User: How does a minibinder grip a site where greasy side chains lie among positive charges and exposed backbone groups that need hydrogen-bond partners? The target is a DUF1330 domain-containing protein from unclassified Gammaproteobacteria.

Target sequence: MSVYLVSVCEITNMNDNLKSYAQQSAELITKYGGSYVVRGPAIEVLEGLELNNKSLIIAEFPDVVSIKEFLEGDDYQAIRHLRDGTGIYDIGIFNGAQQG

Starting binder: GPDLSGLTPADREYGITKSEVMIRKLEDPDATAEEVMNLFANQAFGAESPAIADFFDDQYQAVEEDPDIPKDRLARPVEDFLRRLQQ

Folding the sequences together gives this model.
Amino acid sequence: MSVYLVSVCEITNMNDNLKSYAQQSAELITKYGGSYVVRGPAIEVLEGLELNNKSLIIAEFPDVVSIKEFLEGDDYQAIRHLRDGTGIYDIGIFNGAQQG
Amino acid sequence: GPDLSGLTPADREYGITKSEVMIRKLEDPDATAEEVMNLFANQAFGAESPAIADFFDDQYQAVEEDPDIPKDRLARPVEDFLRRLQQ
């Protein structure tokens, strides 16, 4: 059963550190068995204010263990600081709704 | 312009969709320079392709350097980028 690492990101300072973080985190997500299924701002915000001018990023992983190995791994921990001061990040882990 | 020859279909679709969103935002007379900048930044951040990310980042920097740049001036390179992606 797939699990999802979901991020709602409001980027307010695009700098060289964030560009480096984006490249390296994408490589690490792949390394730990993840793949992106949603990236970027909404095509259209239909209701509410919380999605305005923000990116939705959803990565699919095979299980919670894989997500936690990614997040807790020394390689991710070494780059996490590169996004400091670049925006506001709301991040969580969600179950897939599909029948397994 | 950027080298678009190596784009996957998913990256091409991302570029097309986000360019269309940006053009609609630039047509909004009430959109602020900050809103336009932030949307470009978030489109760049979301892109998997470096060519697409660099394009949106270049537009972000253009607004940052000149917040009074007319929206129709910003729209032209986005429209050109969209046209190239659709070829």

Reply: It has to cover the nonpolar surface without stranding polar groups away from water. Every structure and effect on binding described here comes from computation rather than measurement.

User: What does changing binder Arg24 to Glu do?

Reply: Predicted affinity is about the same, so Arg24 stays. This first-helix arginine hydrogen-bonds to the backbone of target Ile43, while glutamate finds no lasting partner. That bond appears dispensable.

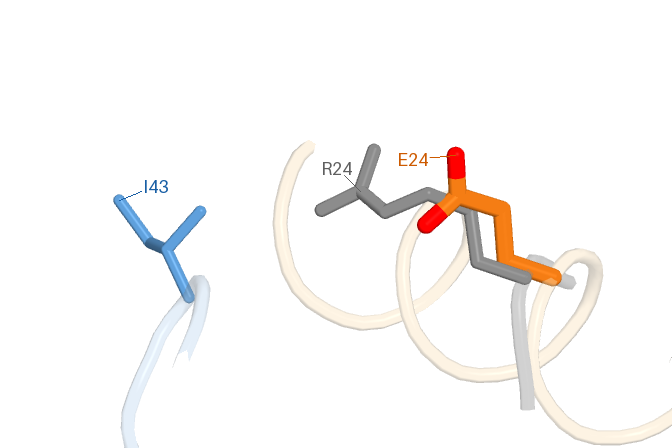
Arg24 to Glu beside target Ile43, with the old side chain gray, the new one orange and target residues blue. Each close-up shows one of several predicted models, with close polar atoms joined by dashes; a bond that most other predictions lack is treated as absent in the text.

User: And Ala53 to Met?

Reply: Predicted affinity increases, making this the best design so far. Alanine, on the third helix, makes no steady contact, whereas methionine reaches target Met14 and Lys19, probably covering nonpolar surface with its flexible chain. Binder Asp54 also gains a salt bridge to that lysine, though binder Phe45 leaves target Ile57.

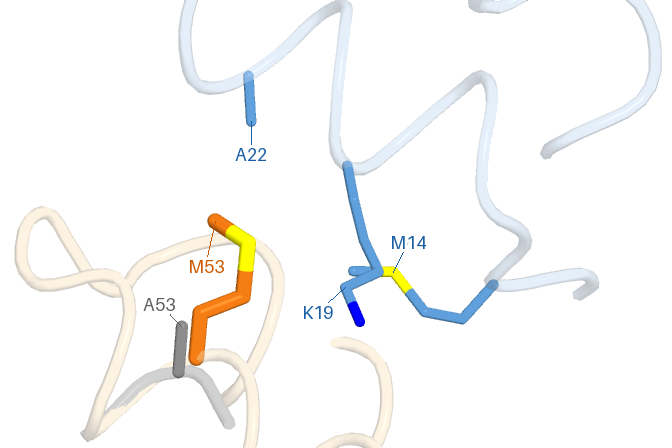
Ala53 to Met, with target Met14, Lys19 and Ala22.

User: What about Asn42 to Thr, Gly46 to Arg and Glu48 to Tyr together?

Reply: This step ranks far lower and is dropped. Beforehand, binder Asn42 hydrogen-bonds to the backbone of target Ile11 and Asn53, while Gly46 and Glu48 hold target Arg39 through a backbone hydrogen bond and a salt bridge. The variant cannot be placed reliably, and no single change can be blamed.

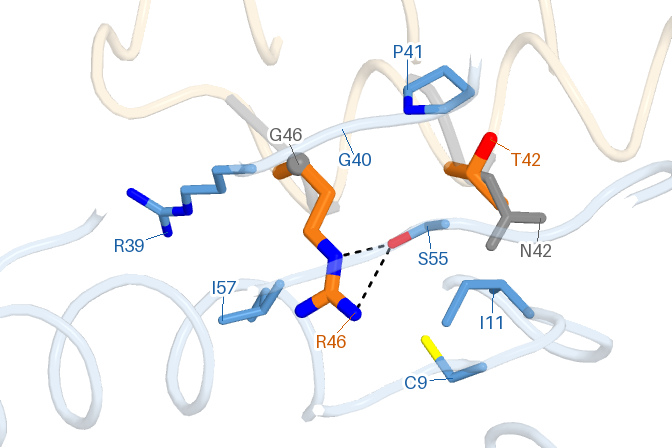
Asn42 to Thr and Gly46 to Arg, near target Ile11, Arg39 and Ser55.

User: How does Tyr60 to His fare?

Reply: It is expected to hurt, so tyrosine stays. Both rings pack against target Met14 from the third helix, but only tyrosine hydrogen-bonds to its backbone. Histidine may be too short for that. Binder Asp57 also loses its packing against target Lys19.

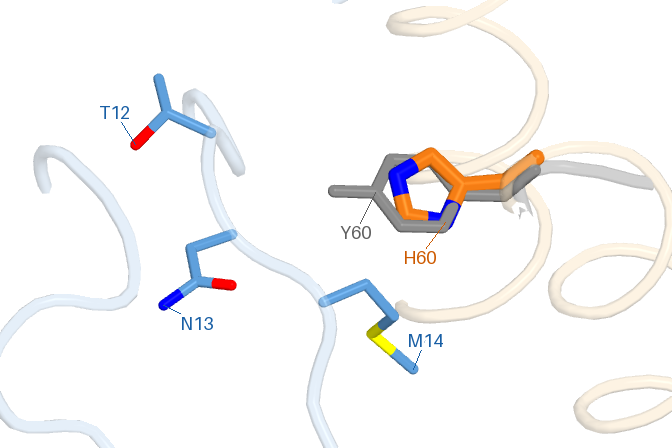
Tyr60 to His, with target Thr12, Asn13 and Met14.

User: Suppose the change is Met53 to Gln?

Reply: Predicted affinity decreases, and methionine is retained. Glutamine still lies against target Lys19 but loses target Met14, suggesting that a polar amide suits this patch less than a thioether of similar length.

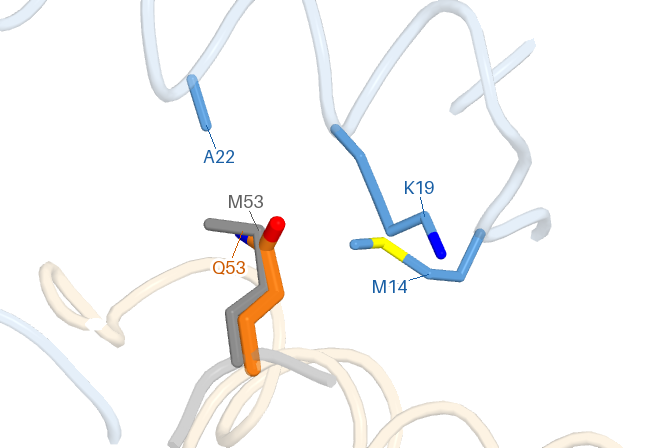
Met53 to Gln, with target Met14, Lys19 and Ala22.

User: What if one step combines Gln43 to Ile, Met53 to Ala and Ala62 to Arg?

Reply: The ranking hardly moves, and none is adopted. Either residue at binder position 43 touches target Pro41, and neither at 62 has a steady contact. Ala53 gives up methionine's packing, and binder Asp54 loses its salt bridge. Another change may offset those losses, but this step cannot show which.

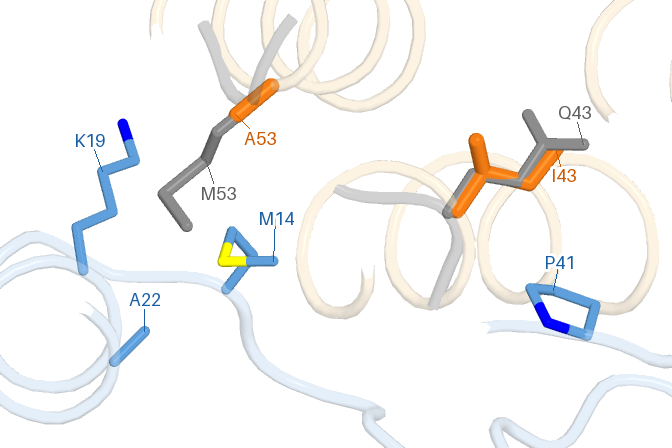
Met53 to Ala and Gln43 to Ile, with target Met14, Lys19, Ala22 and Pro41.

User: And Glu48 to Gln?

Reply: Predicted affinity is essentially unchanged, so glutamate remains. This binder loop residue loses its salt bridge to target Arg39 and its contact with target Tyr36, yet still rests against the arginine. The charge pair may add little because water competes for both partners.

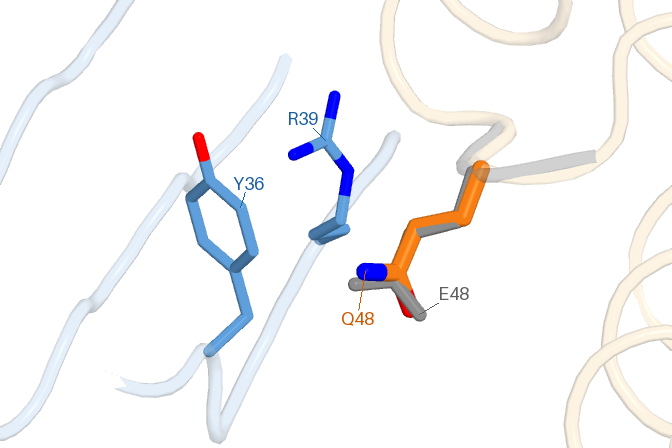
Glu48 to Gln, with target Tyr36 and Arg39.

User: What happens with Ala41 to Ser?

Reply: It is computed to be strongly unfavorable and is discarded. Alanine's methyl group, on the second helix, sits against target Ile11. Burying a hydroxyl there could be costly, although the variant has no dependable modelled arrangement to confirm this.

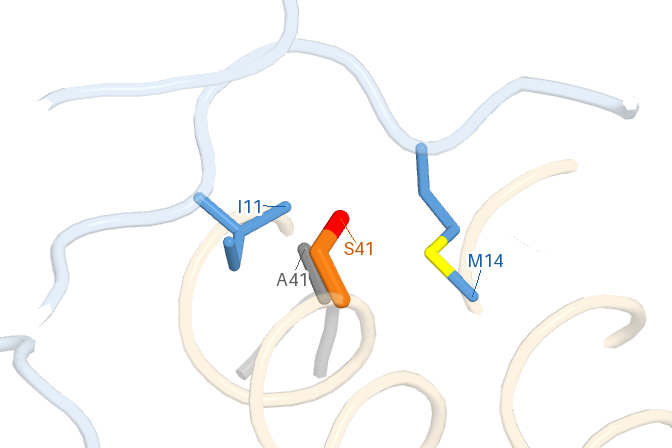
Ala41 to Ser, with target Ile11 and Met14.

User: How about Asn38 to Tyr?

Reply: It ranks far lower, so it is set aside. This second-helix asparagine only grazes target Ile11, Thr12 and Asn53. A bulky ring may not fit, but the variant's placement is too uncertain to tell.

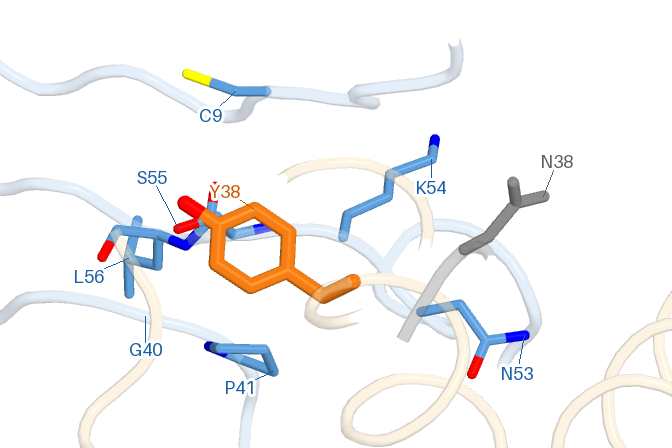
Asn38 to Tyr, laid onto the earlier design's pose, with target residues including Pro41, Asn53 and Lys54.

User: What of Asn42 to Arg, Gly46 to Met and Asp54 to Glu?

Reply: Predicted affinity is far lower, and all three are rejected. No credible complex emerges. As in the earlier step altering positions 42 and 46, the binder replaces an amide that bonds to target backbone and enlarges a glycine beside target Arg39. Either could be responsible, as could disturbing Asp54's salt bridge to target Lys19.

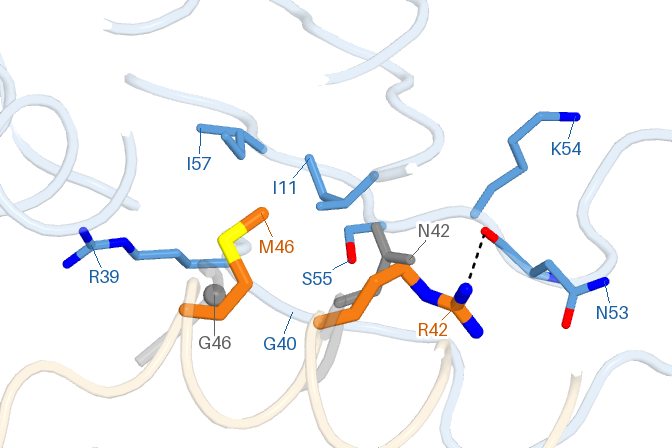
Asn42 to Arg and Gly46 to Met, near target Ile11, Arg39 and Asn53.

User: And Asn38 to Leu, Tyr60 to His and Glu64 to Lys?

Reply: Predicted affinity increases greatly, and all three enter the best design so far. Leu38 packs against target Thr12, which asparagine only brushes. Lys64 hydrogen-bonds to target Asn13, where glutamate has no steady contact. His60 loses tyrosine's backbone bond and merely skims that target loop. Binder Leu39, Asn42 and Asp57 gain packing, while binder Tyr14 and Phe45 lose some. Since His60 alone ranks lower, the benefit plausibly comes from Leu38, Lys64 or the combination.

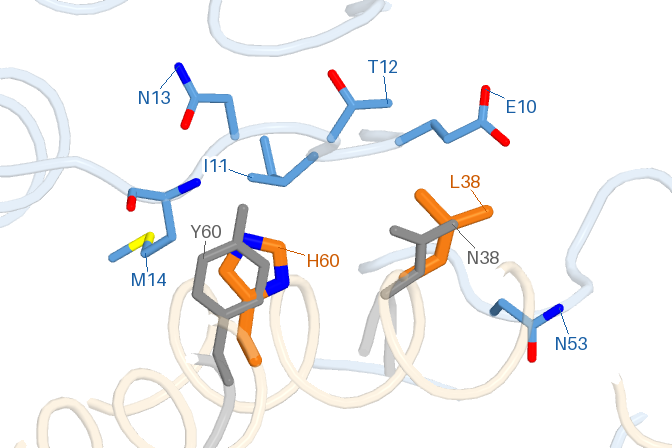
Tyr60 to His and Asn38 to Leu, near target Thr12, Asn13 and Met14.

User: What does Gln43 to Ile do by itself?

Reply: The design ranks higher and becomes the best design so far. Both side chains meet target Pro41 from the second helix, so the contacts alone do not explain the gain. A branched hydrocarbon may match proline's nonpolar ring better than an amide does.

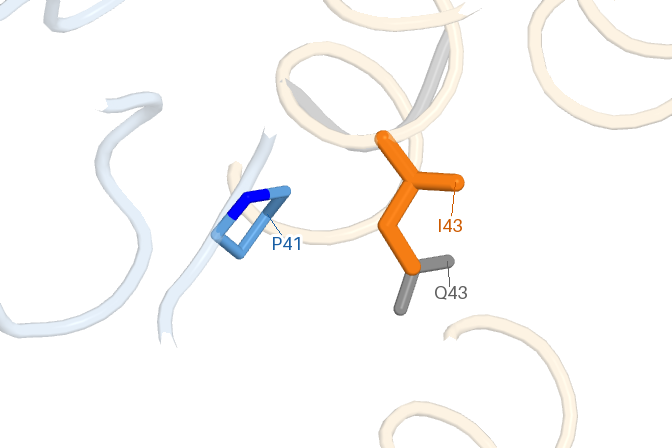
Gln43 to Ile, with target Pro41.

User: And Asp30 to Gly?

Reply: It is computed to be neutral, and aspartate stays. Neither residue in this binder loop makes lasting contact with the target.

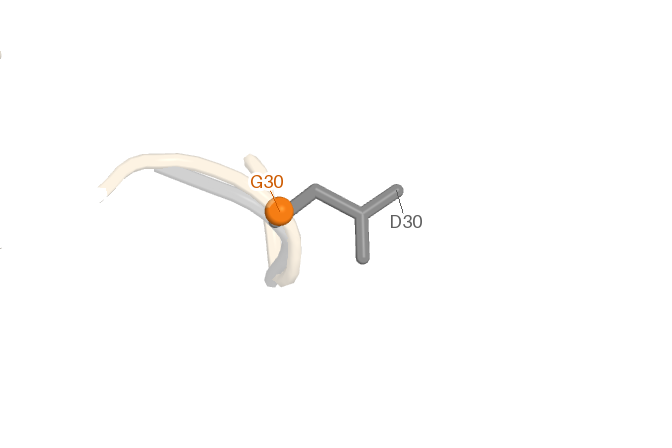
Asp30 to Gly, with no target residue close enough to draw.

User: How does Ala41 to Tyr compare?

Reply: Predicted affinity decreases sharply, so alanine is kept. Tyrosine trades target Ile11 for target Met14 and Leu18. Meanwhile, binder Tyr14 and Lys18 lose target Gly40, and binder Lys25 loses its hydrogen bond to target Asn53. The ring may wedge the binder out of position. Together with serine's result, this suggests a spot for something both small and nonpolar.

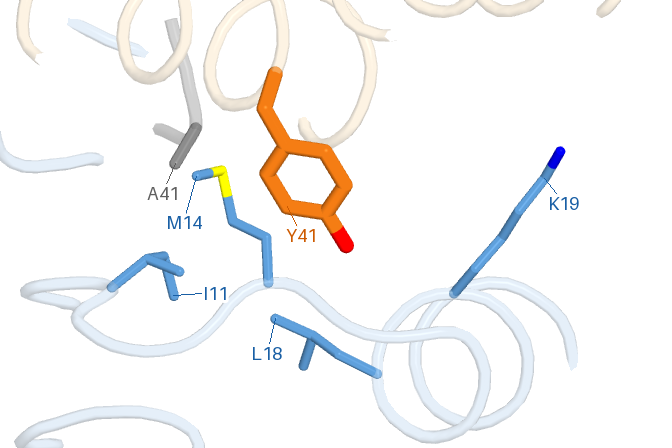
Ala41 to Tyr, with target Ile11, Met14, Leu18 and Lys19.

User: What about Asp57 to Trp?

Reply: It is expected to hurt considerably and is not kept. Aspartate, on the third helix, packs against target Met14 and Lys19 and pairs with the lysine's charge. Tryptophan touches target Met14, Asn15 and Asp16 instead, and binder Gln61 loses its hydrogen bond to the Met14 backbone. The new packing apparently cannot repay those polar losses.

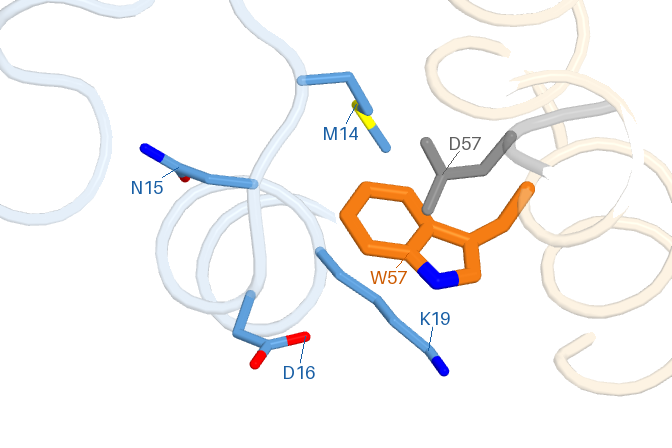
Asp57 to Trp, with target Met14, Asn15, Asp16 and Lys19.

User: And Asn42 to Gln?

Reply: Predicted affinity is lower, so asparagine remains. Glutamine keeps the bond to the backbone of target Ile11 and adds contact with target Pro41, but loses the backbone bond to target Asn53. Binder Lys25 also loses its bond to that residue. The extra methylene probably spoils the spacing needed to bridge both stretches of backbone.

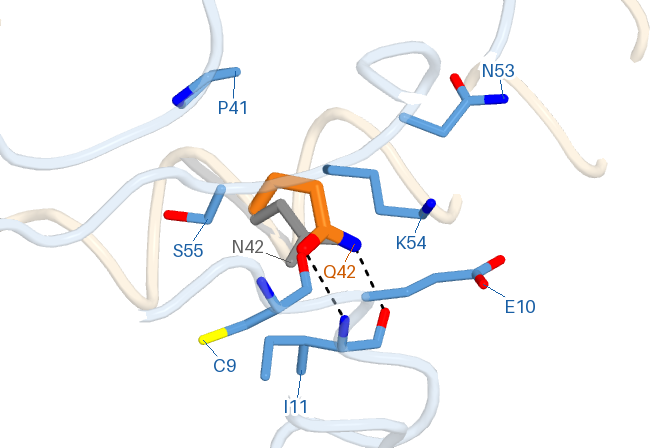
Asn42 to Gln, near target Ile11, Pro41 and Asn53.

User: Which design is best overall, and what does this target want?

Reply: The best carries Ala53 to Met, Asn38 to Leu, Tyr60 to His, Glu64 to Lys and Gln43 to Ile, and its predicted affinity is far higher than the starting binder's.

Final binder: GPDLSGLTPADREYGITKSEVMIRKLEDPDATAEEVMLLFANIAFGAESPAIMDFFDDQHQAVKEDPDIPKDRLARPVEDFLRRLQQ

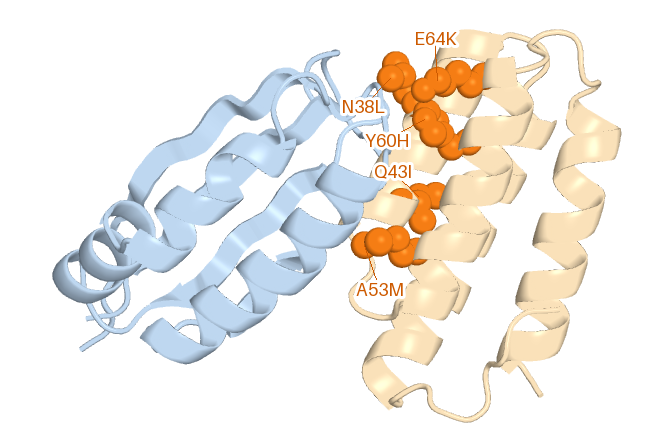
The final complex, with the target pale blue, the binder pale orange and side chains that differ from the start as orange spheres.

The predictions favor a closely fitted second helix: small, nonpolar Ala41 against target Ile11, the short amide of Asn42 bridging target backbone, and hydrophobic Ile43 on target Pro41. Binder Phe45 sits among target Cys9, Ile11, Leu18 and Tyr89, and binder Gly46 bonds to target Arg39, though neither is varied alone.

On the third helix, they favor nonpolar Met53 and acidic Asp57 around target Met14 and Lys19. Binder Leu38 and Lys64, facing target Thr12 and Asn13, are supported only as part of a group. Binder positions 24, 30 and 48 tolerate the single changes tried. The predictions argue against a hydroxyl or large ring at binder position 41, a longer amide at 42, a polar amide at 53, and bulky aromatics at 38 or 57.